Nanobody edits against V-type ATP synthase subunit F

The target is V-type ATP synthase subunit F from Chloroflexota: MARITVITTSDLAPGFRLTGARVLVADDAARAERLLRQELEEGRPGIIALLEPFYHALPEDLLHRIQTEYEPLVMPLPDGLPGRGQIARRQRLAEMMRRVIGYSLTFRGEEA

The starting nanobody, numbered sequentially along its chain, is: EVQLVESGGGLVQAGGSLRLSCVASGIILSDSILAWYRQPPGNERDWVATIMDDITLYADSVKGRFTVSRDNAKNTLYLQMNSLEPEDTATYYCWDIFDEIWGQGTLVTVSS

Predicted starting complex, target first:
């Protein structure tokens, strides 16, 4: 019943698919906002994880809505450890995936 | 050169078991995030299982029947498949997300 959805960029999407989460791809804030609004209209229980830069770019009215309406719960997804180069990028992706897995374990425990 | 080589496929009767192997060269599997995918005849590749550190994740269709594991000393990824059904018939691939490398696949045919 409860669903974990990740709204992320195209370069990060393959990693989040490996967590078993539903993945929606947005490469800019405007598309991320449109996808989020569509998901909120659907109104399914669960979590929508939204990349933190996209979360902070949301219009004030939408931010107020998601912070006061808890179905689905919309959470910012921090982009992981700070760093430079390819090794830091891999660690960043792995940490973000671990966060999504943590959300899934919370909800799947109720559903399994 | 990075290579992934799957093996262990074959013909098995429904209810049977197989263990697939994926041997890696040119990378250290313990430093990566690995997945099994399968492609049924005439269909697209479907996610089956992921292993990340000591975390394992499974598609709902295989949960409880399949087990993914890794032998770091042999640099090998495994997929133990039990209680096989005809719907499990597919070419099985291993995938390394960080190097974006697929193996060539190993065919599993489950007969009734």

All structures and binding outcomes here are computed predictions, and none has been tested by experiment.

Variant 1. Does T50G reduce binding to the target? Result: Yes, predicted binding falls sharply. In the starting design, which is the first running best, T50 of CDR2 rests against target L18 and hydrogen-bonds to its backbone. Glycine has no side chain to do either job, which probably explains why the variant finds no reliable binding position.

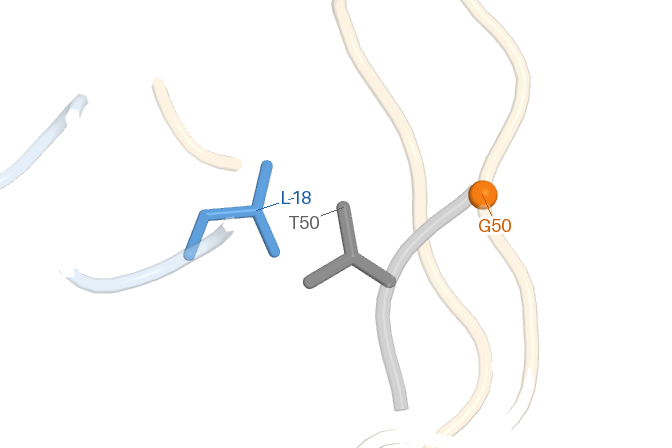
T50G beside target L18, with the old side chain gray, the new one orange and target residues blue. In every panel, a dashed line is a polar contact in that particular model; the text follows the consensus of the predictions, so the two can differ.

Variant 2. Would the Y58M variant outcompete the running best for the target? Result: Plausibly not; their predicted binding looks evenly matched. Neither tyrosine nor methionine at this CDR2 position keeps steady contact with the target, so the interface seems to have little at stake. Y58 stays.

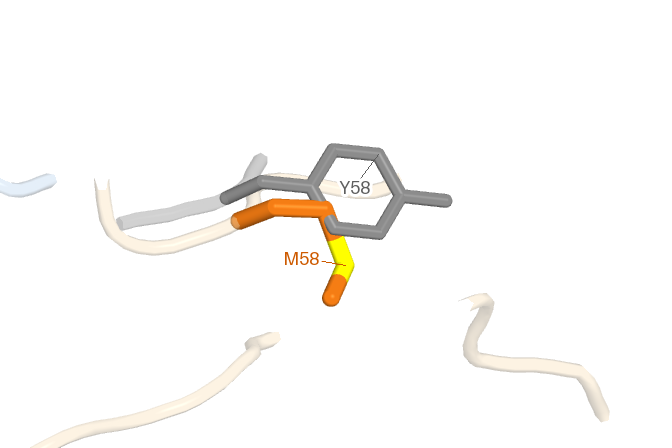
Y58M, with no target residue near enough to draw.

Variant 3. Would the T50I variant be a stronger or a weaker candidate for binding the target? Result: Much weaker, the prediction suggests, with no dependable placement on the target. Isoleucine keeps threonine's branched shape but is larger and lacks its hydroxyl. With glycine also faring badly, the inference is that this spot needs a small side chain able to hydrogen-bond to the backbone of target L18.

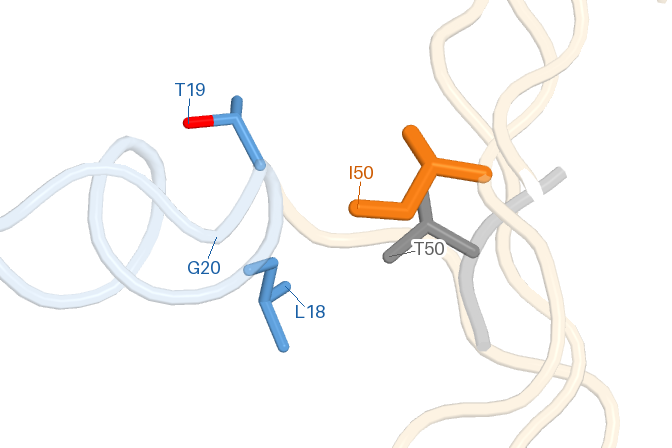
T50I near target L18, T19 and G20.

Variant 4. Would you keep the D99Y variant or drop it? Result: Drop it; predicted binding suffers. D99 in CDR3 forms a salt bridge with target R90, and tyrosine replaces that negative charge with a bulky neutral ring. The variant's position on the target becomes uncertain, perhaps through the lost charge, perhaps through the added bulk.

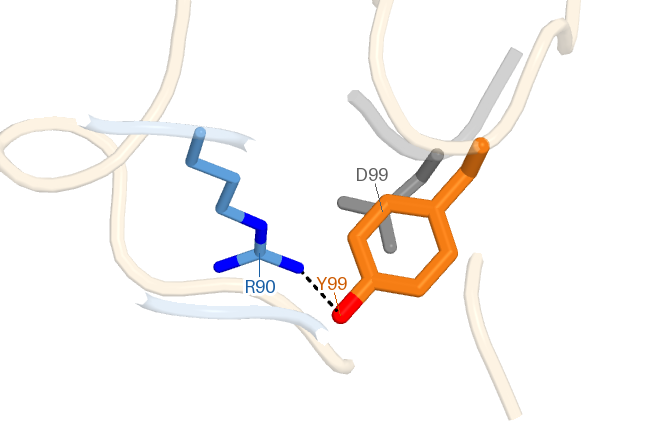
D99Y near target R90.

Variant 5. Does L57Y/F98E make this nanobody a better binder? Result: No, it is predicted to be a far worse one. L57 in CDR2 lies against target T19 and I101, while F98 in CDR3 lies along target R90. Glutamate could in principle pair with that arginine, but it gives up the ring's broad surface, and tyrosine may crowd the leucine's site. No convincing complex emerges, and either edit could be responsible.

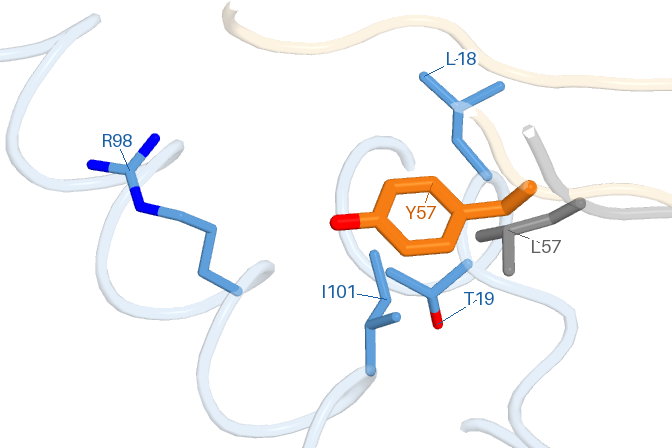
The L57Y edit among target L18, T19, R98 and I101.

Variant 6. Does M52V/L57R reduce binding to the target? Result: Yes, the model predicts a large loss and cannot place the variant with confidence. M52 in CDR2 reaches target M97 and R98, which the shorter valine may fail to do. Arginine at binder position 57 brings a positive charge beside hydrophobic target I101, on a helix that already carries arginines. Both explanations are plausible, and the pair does not separate them.

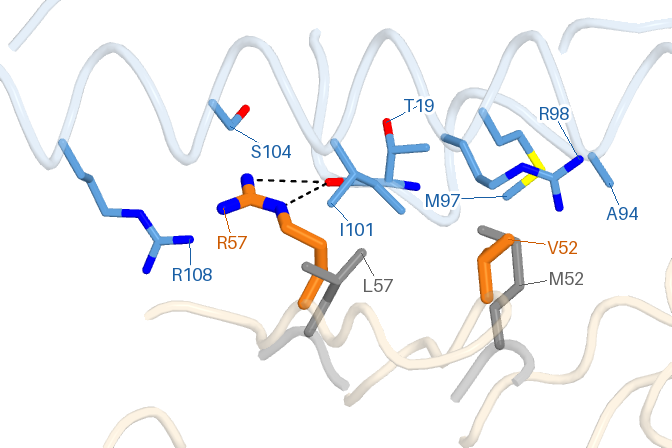
M52V/L57R with target residues including T19, M97, R98 and I101.

Variant 7. Would the I97R/D99S variant outcompete the running best for the target? Result: No, it is expected to lose by a wide margin. I97 in CDR3 covers a nonpolar patch made of target P14, G15 and L18, a poor setting for a charged arginine. Serine, meanwhile, cannot form the salt bridge that binder D99 makes with target R90. The variant has no well-defined binding position, and both edits may contribute.

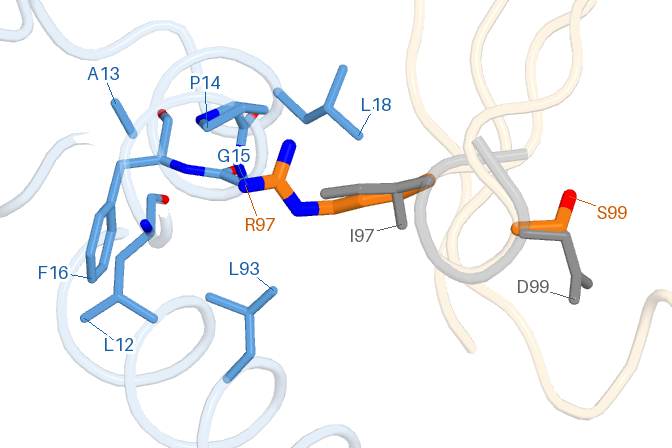
I97R/D99S laid onto the earlier design's pose, near target P14, G15, L18 and L93.

Variant 8. Would the F98L/D99E variant be a stronger or a weaker candidate for binding the target? Result: Far weaker, going by the prediction. Both edits look mild, since leucine stays hydrophobic and glutamate stays acidic. Yet both alter residues that meet target R90, removing a flat ring and lengthening the reach of the charge. The model no longer settles on a complex, which suggests that shape matters here as well as chemical class.

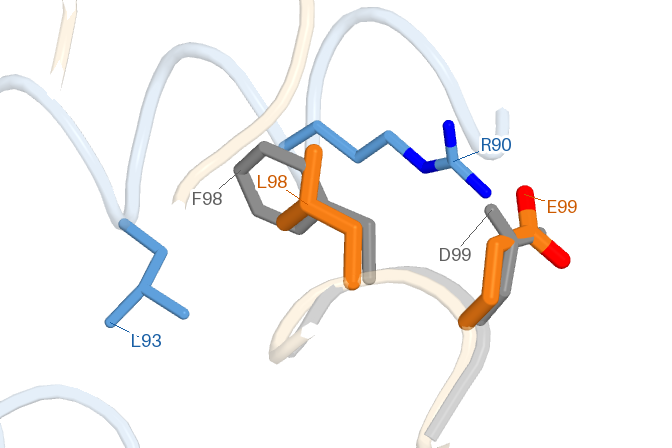
F98L/D99E laid onto the earlier design's pose, beside target R90 and L93.

Variant 9. Would you keep the I55R/I97S variant or drop it? Result: Drop it; predicted binding suffers heavily. Binder I55 in CDR2 touches target I101, and binder I97 covers target P14, G15 and L18. One hydrophobic side chain becomes charged and the other small and polar. Either change could strip away nonpolar contact and account for the lack of a credible docked arrangement.

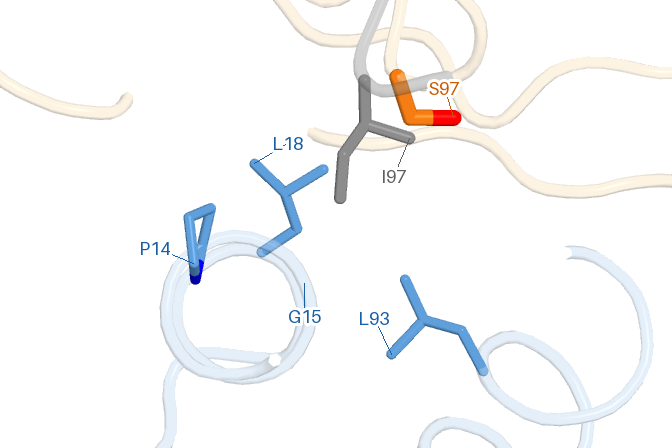
The I97S edit laid onto the earlier design's pose, near target P14, G15, L18 and L93.

Variant 10. Does D53N/F98W make this nanobody a better binder? Result: No, predicted binding is about the same. D53 in CDR2 loses its salt bridge with target R98, which the neutral asparagine only grazes. Tryptophan keeps the contact with target R90 and extends to L93, while binder I97 slips off target P14. Gains and losses may cancel, or each may be small. The starting design remains the running best.

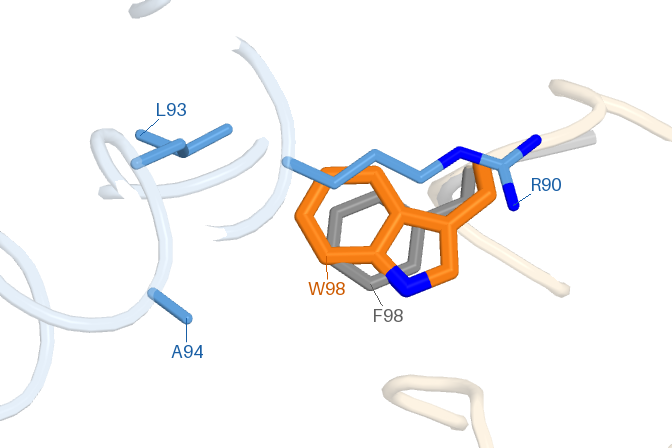
The F98W edit beside target R90, L93 and A94.

Variant 11. Does I33G reduce binding to the target? Result: Yes, the predicted drop is steep. I33 in CDR1 sits against A94 and M97 on a target helix. Glycine removes that hydrophobic contact and may loosen the binder's backbone too. The variant cannot be positioned reliably, suggesting that a well-fitting side chain here helps anchor the complex.

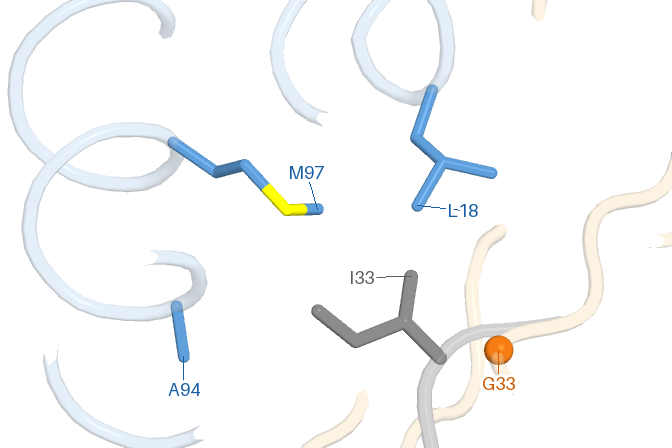
I33G near target L18, A94 and M97.

Variant 12. Would the M52L/L57V variant outcompete the running best for the target? Result: Yes, it is predicted to win. L52 keeps the contact with target R98 but not M97, and V57 keeps target I101 but not T19. Binder I97 also loses target P14, so the contacts do not explain the gain. Compact hydrophobic side chains may simply fit CDR2 well, though neither edit can be credited alone. Both carry forward into the new running best.

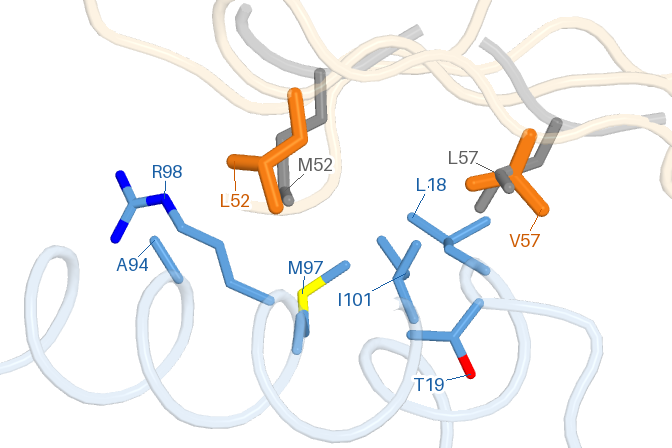
M52L/L57V with target residues including T19, M97, R98 and I101.

Variant 13. Would the I55L/E100Q variant be a stronger or a weaker candidate for binding the target? Result: Stronger, it seems from the prediction. Binder position 55 shifts its contact from target I101 to R98, whose long aliphatic stem suits leucine. Position 100 in CDR3 sheds a charge but has no lasting target contact before or after. Elsewhere, binder S32 gains a backbone hydrogen bond to target R90, framework W47 reaches target T19, and L52 reaches target A94. The pair may seat the binder more snugly, and both edits join the running best.

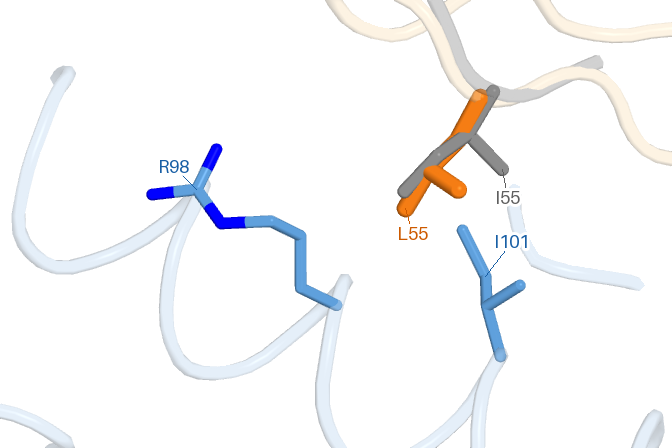
The I55L edit beside target R98 and I101.

Variant 14. Would you keep the D53E variant or drop it? Result: Drop it; binding is predicted to weaken. In the running best, binder D53 forms salt bridges with target R90 and R98. Glutamate keeps only the one to R98, while binder S32 loses its hydrogen bond to R90 and binder F98 leaves target L93. The charge is unchanged, so the extra length probably disturbs the local fit.

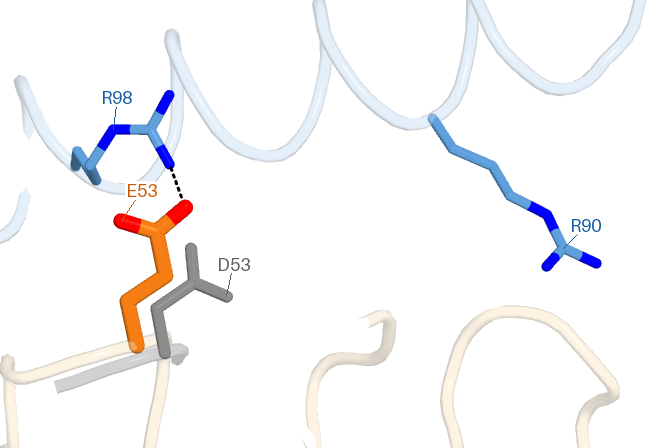
D53E with target R90 and R98.

Variant 15. Does I33Y make this nanobody a better binder? Result: No, a much worse one in the model, with no trustworthy binding position. Tyrosine puts a large ring where isoleucine meets target A94 and M97, and it probably lacks the room. Taken with I33G, this points to a site that favors a medium-sized hydrophobic side chain.

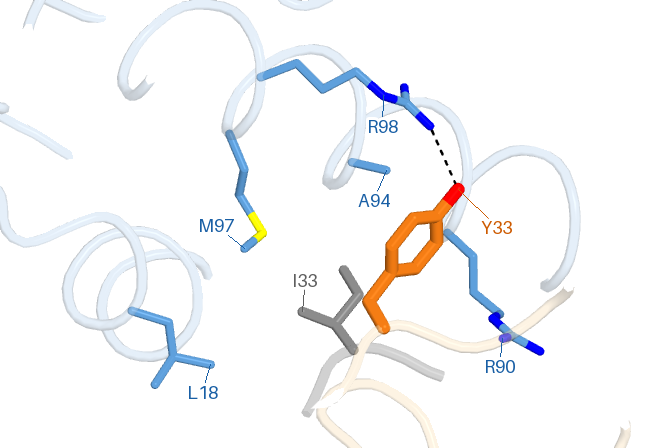
I33Y among target L18, R90, A94, M97 and R98.

Variant 16. Does I97L reduce binding to the target? Result: No, it increases predicted binding. In the running best, binder I97 touches target P14 and L18. Leucine keeps these and adds target G15 and M97, so moving the branch outward appears to cover the nonpolar patch better. The gain comes even though binder S32 and D53 lose their polar links to target R90 and binder L52 leaves target A94. I97L enters the running best.

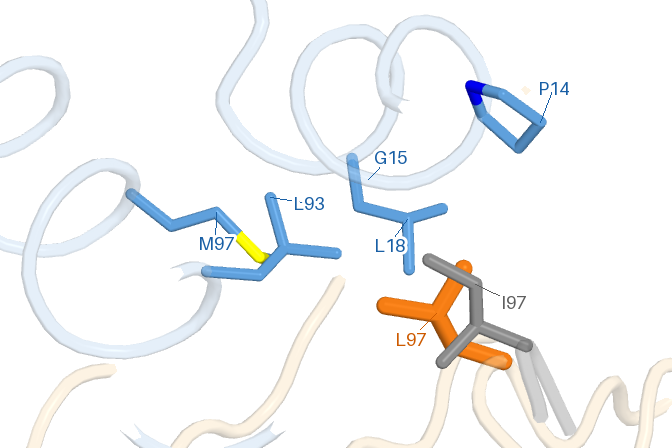
I97L among target P14, G15, L18, L93 and M97.

Variant 17. Would the S30E/L34I variant outcompete the running best for the target? Result: Plausibly not; the prediction has them about level. Neither CDR1 position holds a steady contact with the target before or after editing, which likely explains the indifference. Neither edit is kept.

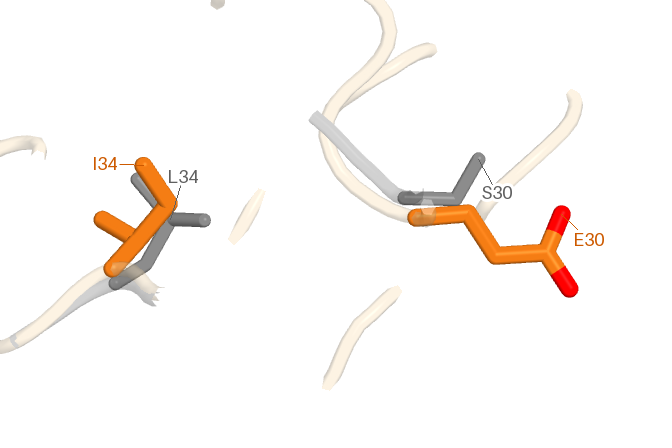
S30E/L34I, with no target residue close enough to show.

The best design overall is variant 16, carrying M52L/I55L/L57V/I97L/E100Q. It is predicted to bind far better than the starting design, although its modelled interface is only moderately confident.

Its sequence is: EVQLVESGGGLVQAGGSLRLSCVASGIILSDSILAWYRQPPGNERDWVATILDDLTVYADSVKGRFTVSRDNAKNTLYLQMNSLEPEDTATYYCWDLFDQIWGQGTLVTVSS

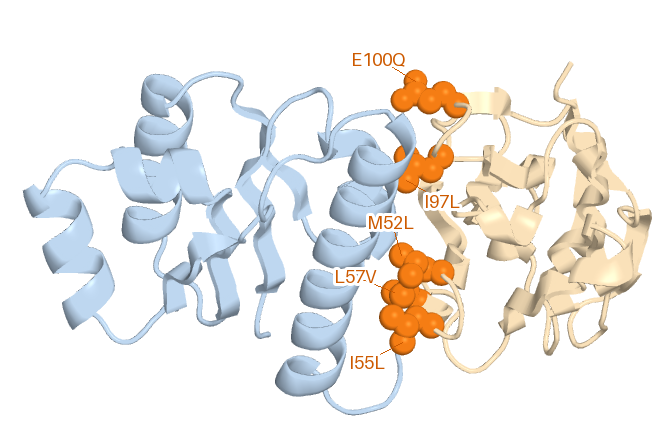
The final complex, with the target pale blue, the binder pale orange and the side chains that differ from the start as orange spheres.

The predictions favor a binder that surrounds target L18 with close-fitting, mostly hydrophobic side chains. Binder A35, Y37, W47, T50, W95 and L97 all meet it, although only positions 50 and 97 were varied. Position 50 does best with threonine, which hydrogen-bonds to the target backbone, and position 97 with leucine, which spans target P14, G15, L18 and M97.

Along the target helix from R90 to I101, the predictions favor medium-sized aliphatic residues: binder I33 against target A94 and M97, L52 against M97 and R98, L55 against R98 and I101, and V57 against I101. They also favor a short acidic side chain at binder position 53 for target R98, though asparagine is tolerated alongside F98W, and an aromatic ring at binder position 98 for target R90. Binder D99 is worth keeping because every variant that replaces it fares worse, even though its starting salt bridge is not seen in the final model.

The predictions disfavor glycine or added bulk at binder positions 33 and 50, and a longer acid at 53. Arginine at 55, 57 or 97, serine at 97, tyrosine at 57, valine at 52 and nonaromatic residues at 98 also look best avoided, with the caution that each was tried only alongside another edit.